The target is the toxin CcdB from an unclassified Sphingomonas.
The target's sequence: MAQFDVFRLSDSSLVLDCQSDLINAYETRFVVPLIVAEADAVIIPRLHPRFRIEETDVVMVTQFAGTISRRELMTRIGSLEHERLRIISAIDVLTGSG
The starting binder, an 82-residue minibinder: SPEERRVARARRAARQIINILRGFARRIARQLGADEELREFERAARRIQRRVSESDDVAEIRQLKDEFIARKTEFKARAARN

Here is the predicted structure of the unmutated complex.
Amino acid sequence: MAQFDVFRLSDSSLVLDCQSDLINAYETRFVVPLIVAEADAVIIPRLHPRFRIEETDVVMVTQFAGTISRRELMTRIGSLEHERLRIISAIDVLTGSG
Amino acid sequence: SPEERRVARARRAARQIINILRGFARRIARQLGADEELREFERAARRIQRRVSESDDVAEIRQLKDEFIARKTEFKARAARN
């Protein structure tokens, strides 16, 4: 698995794997939920970037980041590696880095 | 109607957030042995989800979502003291 892979969990929710490739040996992964985008949603644009995965528009809900077991990351549905700068920017908003 | 569509979107958004946060709460409780704290949180979650499904008021649905988020934060703090 690689940083910024997207997984579908057993409850059908989507998560973005944000864990650095440099620390892949750990049993846990730092993930951020992706939810189906709604046209009316009140969002903070830099904190909640929108992406497209398999013809579905999703929103990264960065403040709900969490840790899950790598065993739960079984169904990879794509990658947002090409969106690296926007993802890192969102995490920076959450952490105060800029 | 446009209002019905706004209500439906608000319900879907609230349900997505609530379900995600319930999943993380269960994982935290398993890791920390916080079963009693989880039961209290799950009861509140079920009450809030029912109120979301019954509400036709977008502002109320958003308020219920925010209330749930606050309860998850409290659950995390309580579980950490366990």
């Amino acid at each position: 698995m690689a940083q910024f892979d997207v997984f579908r969990l057993s409850d059908s929710s989507l998560v973005l794997d944000c864990q650095s490739d440099l620390i892949n040996a750990y049993e846990t992964r730092f993930v951020v939920p992706l939810i189906v985008a709604e046209a009316d949603a009140v969002i903070i644009p830099r904190l909640h970037p929108r992406f497209r995965i398999e013809e579905t528009d999703v929103v990264m809900v960065t403040q709900f980041a969490g840790t899950i077991s790598r065993r739960e990351l079984m169904t990879r549905i794509g990658s947002l590696e090409h969106e690296r700068l926007r993802i890192i920017s969102a995490i920076d908003v959450l952490t105060g880095s800029g | 109607s446009p209002e019905e569509r706004r209500v439906a979107r608000a319900r879907r958004a609230a349900r997505q957030i609530i379900n995600i946060l319930r999943g993380f709460a269960r994982r935290i409780a398993r890791q920390l042995g916080a079963d009693e704290e989880l039961r209290e949180f799950e009861r509140a979650a079920r009450r809030i989800q029912r109120r979301v499904s019954e509400s036709d008021d977008v502002a109320e649905i958003r308020q219920l979502k925010d209330e749930f988020i606050a309860r998850k934060t409290e659950f995390k703090a309580r579980a950490a003291r366990n």
Every structure in this talk, and every gain or loss in binding, was computed, and nothing was measured in a laboratory.

The first design carried R6Q + R27F, both on the binder's first helix. With these substitutions, the binder was predicted to rank alongside the starting design, so the start remained the working design. R6 had only hovered near the target's D40, and Q6 found no lasting partner. R27 had lain against I68 and formed a salt bridge with E72; F27 gave up that charge pairing and rested on T67, I68 and S69 instead. The binder also shifted slightly, bringing I17 against P33 and I35. One reading is that the ring's added nonpolar contact offset the lost salt bridge, though the two changes were never separated.

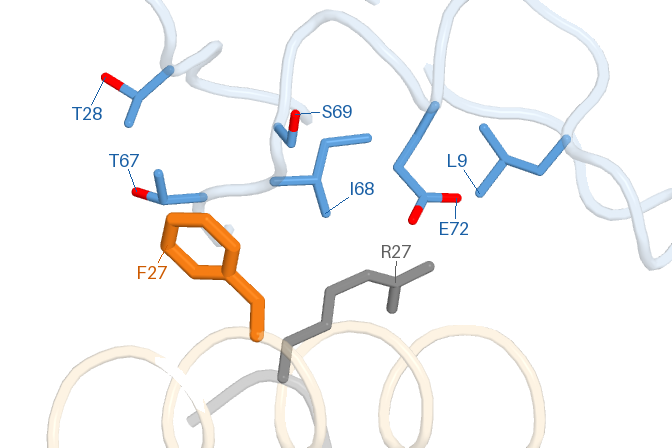
Close-up of R27F, with the old side chain in gray, the new one in orange and the target's L9, T28, T67, I68, S69 and E72 in blue. Each close-up shows one of several predicted models, with close polar atoms joined by dashes; the discussion ignores those that don't recur across predictions.

The next design was R12W + F24Y, again on the first helix. If the binder underwent this pair of substitutions, its complex with the target was expected to form far less readily, and the working design stayed put. In that design, R12 paired with the target's E38, while F24 sat against V31, G66 and I68. With both residues replaced, the model could no longer settle on a way for the binder to sit. Tyrosine adds a polar hydroxyl to a ring that had nonpolar neighbors, which may have hurt, but tryptophan's bulk at 12 is just as open to suspicion.

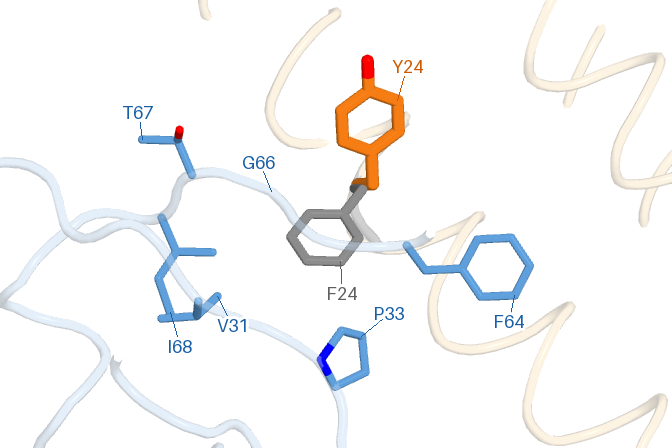
Close-up of F24Y, the variant laid onto the earlier design's pose, with the target's V31, P33, F64, G66, T67 and I68.

Then came Q16P + R27K. This variant was predicted to bind the target far less avidly than the working design, which was kept. Q16 lay mid-helix, packed on the target's I35 and V36, and its side chain hydrogen-bonded to the backbone of V36. R27 was the residue paired with E72. No dependable placement survived the double change. Lysine keeps the positive charge, whereas proline disrupts helices and cannot offer glutamine's amide, so position 16 is the likelier source of trouble. That remains an inference, because the two came together.

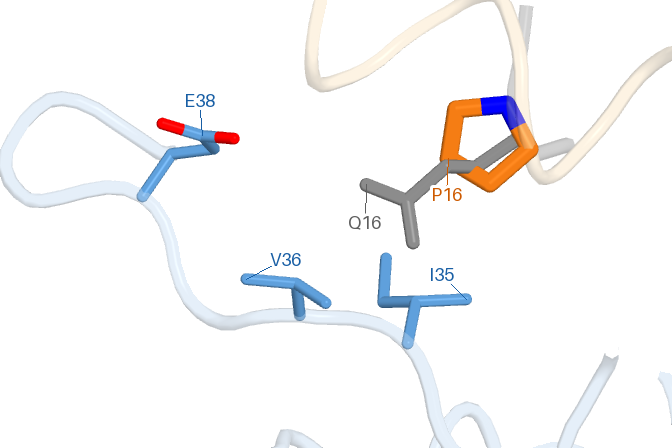
Close-up of Q16P, the variant laid onto the earlier design's pose, with the target's I35, V36 and E38.

The same two positions were changed again, this time as Q16W + R27H. For this binder, the pair was predicted to hinder binding severely, and the working design was unchanged. The contacts at stake were the same: glutamine's hold on I35 and V36, and arginine's on I68 and E72. Once more the modelled complex lost any well-defined arrangement. Tryptophan is much larger than glutamine and lacks its amide, so it may have fitted poorly beside V36. Histidine's share of the loss is unknown.

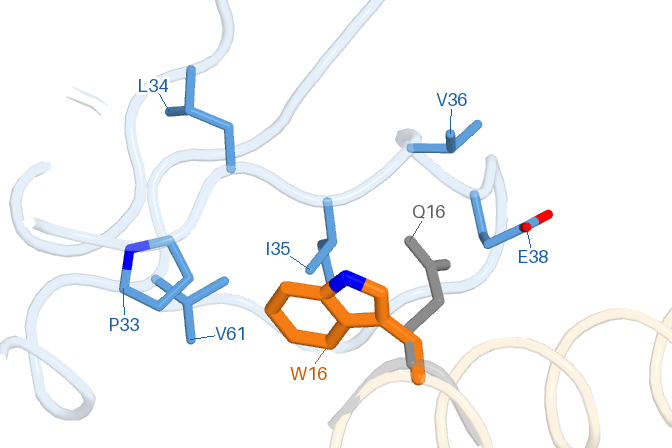
Close-up of Q16W, the variant laid onto the earlier design's pose, with the target's P33, L34, I35, V36, E38 and V61.

The following design combined R9E + L21P. According to the structural model, these substitutions strongly decreased binding to the target, so the start was still the working design. R9 had packed on the target's E38 and formed a salt bridge with D40; L21, three turns further along the helix, had rested on F64. Neither contact could be placed reliably afterwards. There is a plausible fault in each half: glutamate brings negative charge towards two acidic residues, and proline is a poor helix former. The result cannot say which mattered more.

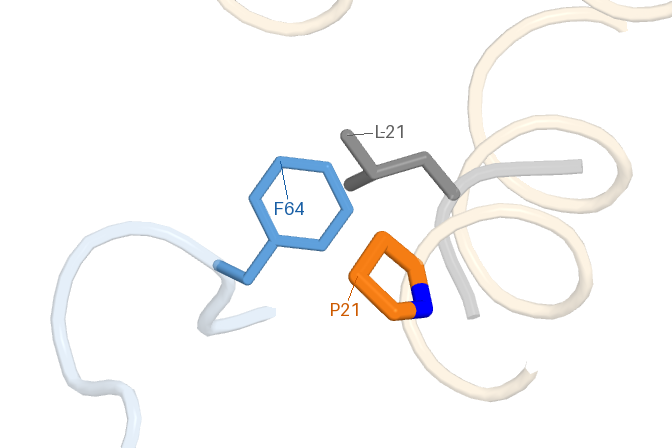
Close-up of L21P, with the target's F64.

Next was a single substitution, R12L. With R12L, the binder was predicted to rank far above the working design, and it became the new one. The arginine's salt bridge with the target's E38 was gone, and in its place leucine packed on V36. Nearby, R6 now formed a salt bridge with D40, while R9 reached V36 and its side chain hydrogen-bonded to the backbone of A37. A nonpolar side chain suits a nonpolar neighbor such as V36, which probably explains part of this large predicted gain.

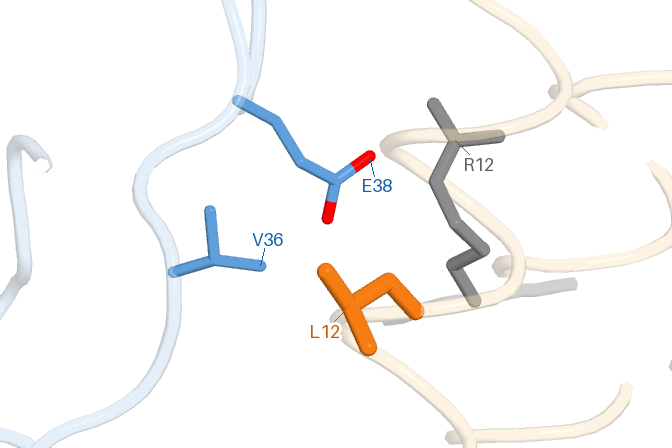
Close-up of R12L, with the target's V36 and E38.

On that new background came R9T + F24I. If the binder underwent these substitutions, its complex was expected to form more readily, a plain improvement, and both were carried forward. The contacts don't explain it. T9 kept its packing on the target's V36 and E38 but lost A37, including the hydrogen bond to its backbone. F24 had packed on V31, G66 and I68, whereas I24 merely came near F64. Two neighboring contacts, I20 with S13 and R62 with A41, also disappeared. Fewer listed contacts accompanied a better prediction, and neither substitution can claim the credit.

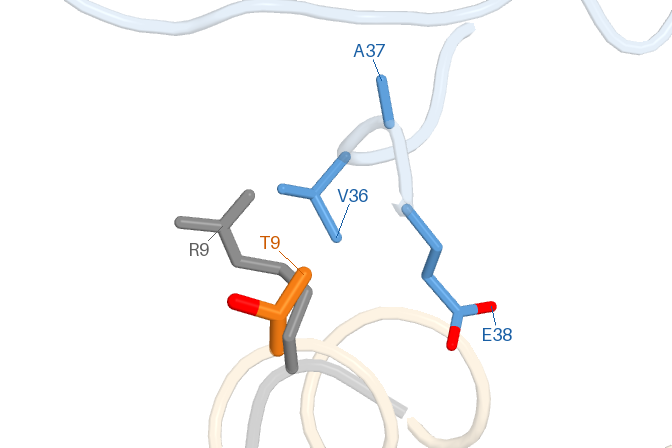
Close-up of R9T, with the target's V36, A37 and E38.

R6Y + R62N followed, touching the first and third helices. This variant was predicted to bind the target far less avidly than the working design, which was retained. R6 had been in a salt bridge with the target's D40, and R62 in salt bridges with both E38 and D40. Tyrosine and asparagine carry no positive charge, and with both in place the model gave no trustworthy interface. Losing two charged partners from the same acidic patch is a reasonable explanation, though not a way to divide the blame.

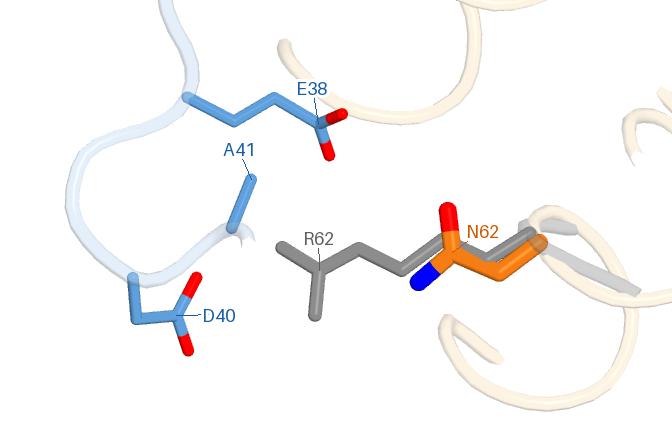
Close-up of R62N, the variant laid onto the earlier design's pose, with the target's E38, D40 and A41.

The next design was I20V + G23A. For this binder, the pair was predicted to help binding, plainly though not dramatically, and both substitutions joined the working design. I20 had packed on the target's P33; the smaller V20 packed on P33 and V15. G23 had touched nothing steadily, and A23 came close to L9, I68 and E72. Around them, I17 gained P33, N19 gained D11 and I24 gained G66, while R27 lost its salt bridge with E72. Alanine favors a helix more than glycine does, which may have contributed, but the valine was never tested without it.

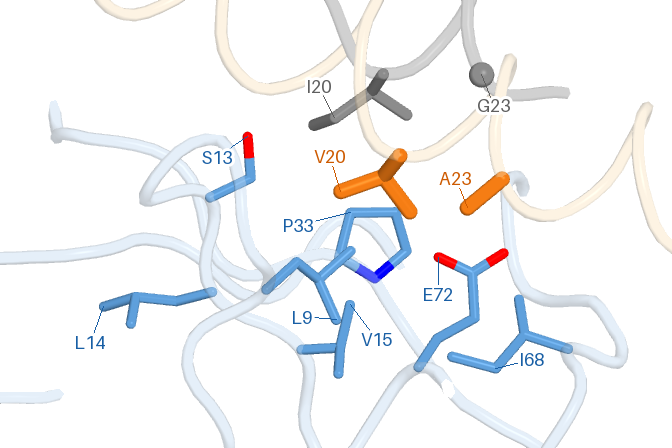
Close-up of I20V + G23A, with the target's L9, S13, L14, V15, P33, I68 and E72.

Position 20 was then changed alone, with V20R. According to the structural model, this substitution sharply decreased binding to the target, and the valine stayed. Arginine still lay against the target's P33 but no longer packed on V15. R27 recovered its salt bridge with E72 and R62 packed on D40, yet the contacts of I17 with P33, N19 with D11 and I24 with G66 were all lost. A long, charged side chain probably suited this largely nonpolar spot badly, and the recovered salt bridge did not make up for it.

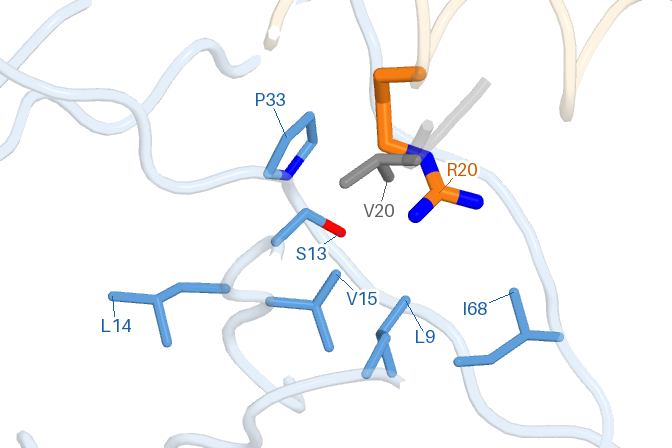
Close-up of V20R, with the target's L9, S13, L14, V15, P33 and I68.

Another single substitution came next, Q16M. With Q16M, the binder was predicted to rank far below the working design, so glutamine was kept. Q16 was packing on the target's I35 while its side chain hydrogen-bonded to the backbone of V36. Methionine is similar in length but has no amide, and the model could not place the resulting binder with any assurance. Since nothing else was altered, the missing hydrogen bond is a natural suspect.

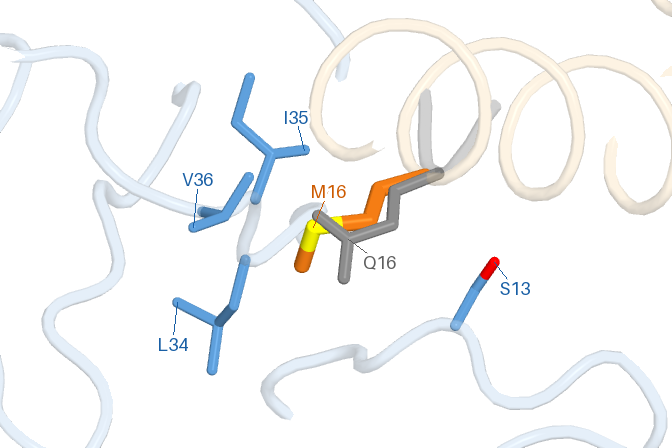
Close-up of Q16M, the variant laid onto the earlier design's pose, with the target's S13, L34, I35 and V36.

A23Q + R30A was the following design. If the binder underwent these substitutions, its complex was expected to form less readily, a plain loss rather than a collapse, and neither was adopted. A23 had sat close to the target's L9, I68 and E72; Q23 packed on E72. Meanwhile I24 lost I68, and R26 lost its salt bridge with E72. R30 had no steady contact before or after. The larger glutamine may have displaced its neighbors, but the effect of removing arginine at 30 was not isolated.

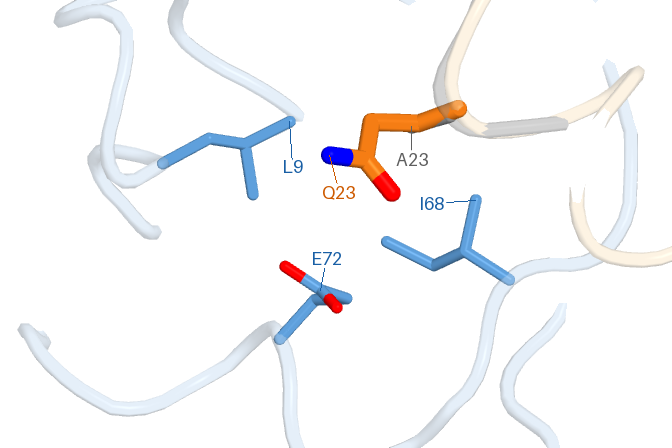
Close-up of A23Q, with the target's L9, I68 and E72.

Position 12 returned by itself, as L12T. This variant was predicted to bind the target about as well as the working design, which kept its leucine. Both side chains packed on the target's V36. Threonine is smaller and carries a hydroxyl, but it also has a methyl group, which may be enough to hold this modest contact.

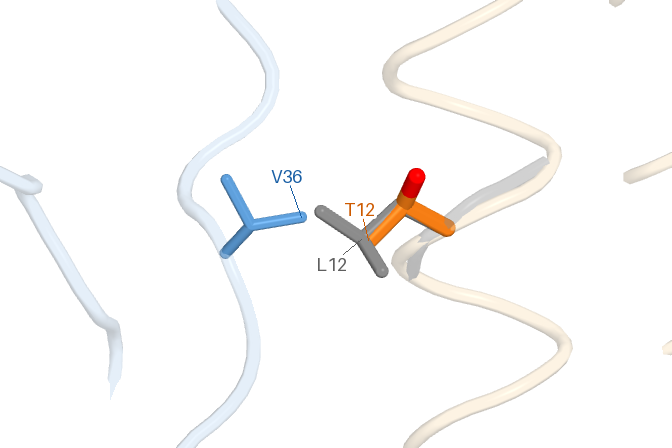
Close-up of L12T, with the target's V36.

I24V + R62A came next. For this binder, the pair was predicted to hinder binding severely, and the working design stood. I24 had packed on the target's G66 and I68, and R62 had bridged to E38 and D40. Afterwards no interface could be modelled with conviction. Valine is only slightly smaller than isoleucine, while alanine removes an entire charged side chain, so the change at 62 looks the more serious. It was not tested alone.

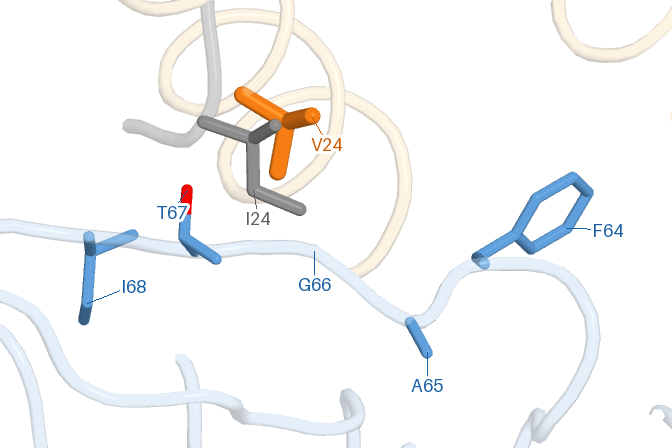
Close-up of I24V, with the target's F64, A65, G66, T67 and I68.

Then R27F was tried again, now as R27F + R62Q. According to the structural model, these substitutions strongly decreased binding to the target, and neither was kept. R27 had been paired with the target's E27 and packed on T28, T67 and I68. Here the binder settled in a different position altogether, with F27 against I35, V61 and F64, and Q62 without a steady partner. Glutamine cannot replace arginine's charge beside E38 and D40, which may have helped loosen the original arrangement.

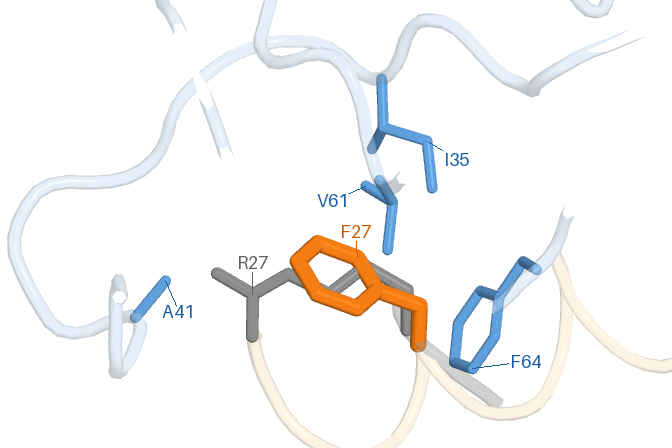
Close-up of R27F, the old binder laid onto the new pose, with the target's I35, A41, V61 and F64.

The next design, I17L + R62L, also joined the first and third helices. With it, the binder was predicted to rank far below the working design, which did not change. I17 had packed on the target's P33, I35 and F64; R62 again supplied the salt bridges to E38 and D40. The model lost its hold on the complex. Leucine and isoleucine are equally nonpolar and alike in size, so the missing charge at 62 is the stronger suspect.

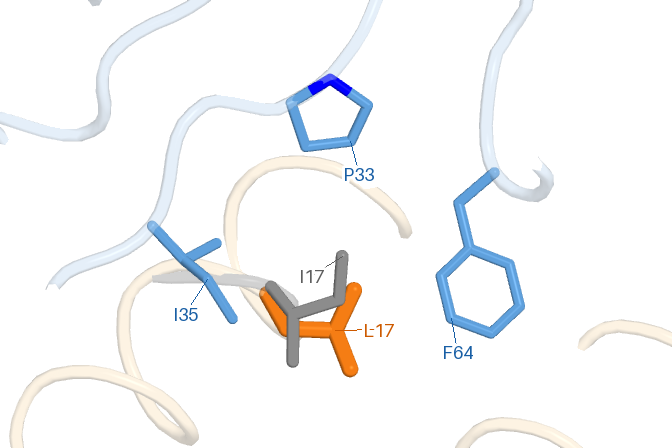
Close-up of I17L, the variant laid onto the earlier design's pose, with the target's P33, I35 and F64.

I17L came back with a different partner, as I17L + R27A. If the binder underwent this pair, its complex was expected to form more readily, a plain gain, and both substitutions entered the working design. L17 kept the same three target neighbors, P33, I35 and F64. A27 held on to I68 but gave up T28, T67 and the salt bridge with the target's E27, and Q16 no longer packed on I35. The contacts listed do not account for the improvement. They do show that leucine at 17 could keep its place.

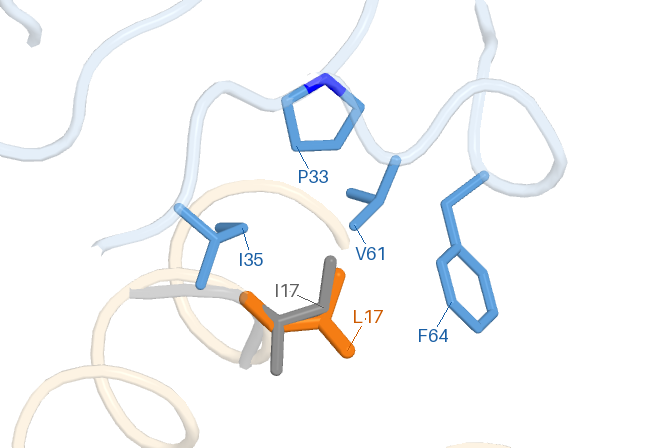
Close-up of I17L, with the target's P33, I35, V61 and F64.

R6E + L17Y was the design after that. This variant was predicted to bind the target far less avidly than the working design, and it was set aside. R6 had paired with the target's D40; E6 put a negative charge near that same negative residue. L17 had packed on P33, I35 and F64, while Y17 kept only F64. R62 lost its salt bridge with D40 too. Repulsion between like charges is a likely contributor, alongside the reduced packing at 17.

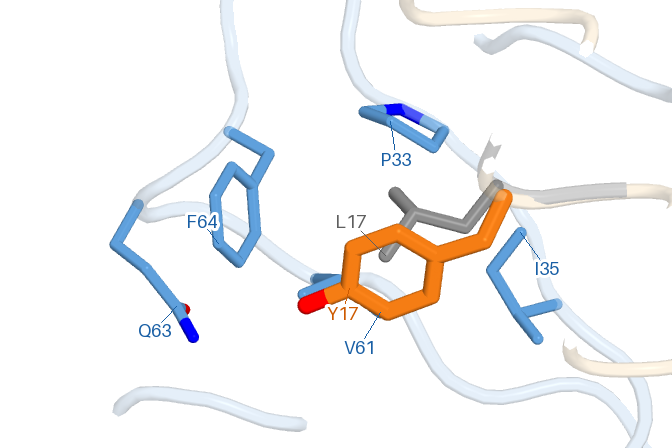
Close-up of L17Y, with the target's P33, I35, V61, Q63 and F64.

That was the last design, and the best overall was the one carrying R9T, R12L, I17L, I20V, G23A, F24I and R27A, predicted to bind far better than the start.
The final binder's sequence: SPEERRVATARLAARQLINVLRAIARAIARQLGADEELREFERAARRIQRRVSESDDVAEIRQLKDEFIARKTEFKARAARN

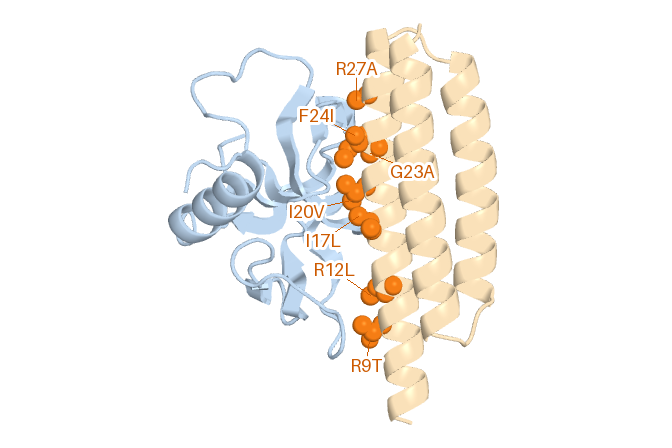
The whole final complex, target in pale blue and binder in pale orange, with the side chains that differ from the start as orange spheres.

So what does this target want from a binder? The predictions favor a first helix with a nonpolar face. Position 17 wants isoleucine or leucine against P33, I35 and F64. Position 20 wants a compact nonpolar residue, with valine the best tried and arginine clearly poor. Isoleucine served at 24, beside G66 and I68, and L21 still rested on F64. At 12, leucine was far better than arginine, and threonine was about as good as leucine.

Position 16 wants glutamine, whose side chain reaches the backbone of V36. Methionine failed there alone, and proline and tryptophan failed in pairs.

Around the acidic E38 and D40, the predictions favor arginine at 6 and 62. Every design that replaced R62 fared far worse, although each carried a second change. R6 is less certain, since glutamine there was tolerated in the first design. Positive charge is not wanted everywhere, however: the best design had threonine at 9, leucine at 12 and alanine at 27.

The things to avoid are negative charge facing E38 and D40, a long charged side chain at 20, and, more tentatively, proline within the helix, bulky tryptophan at 12 or 16, and glutamine at 23.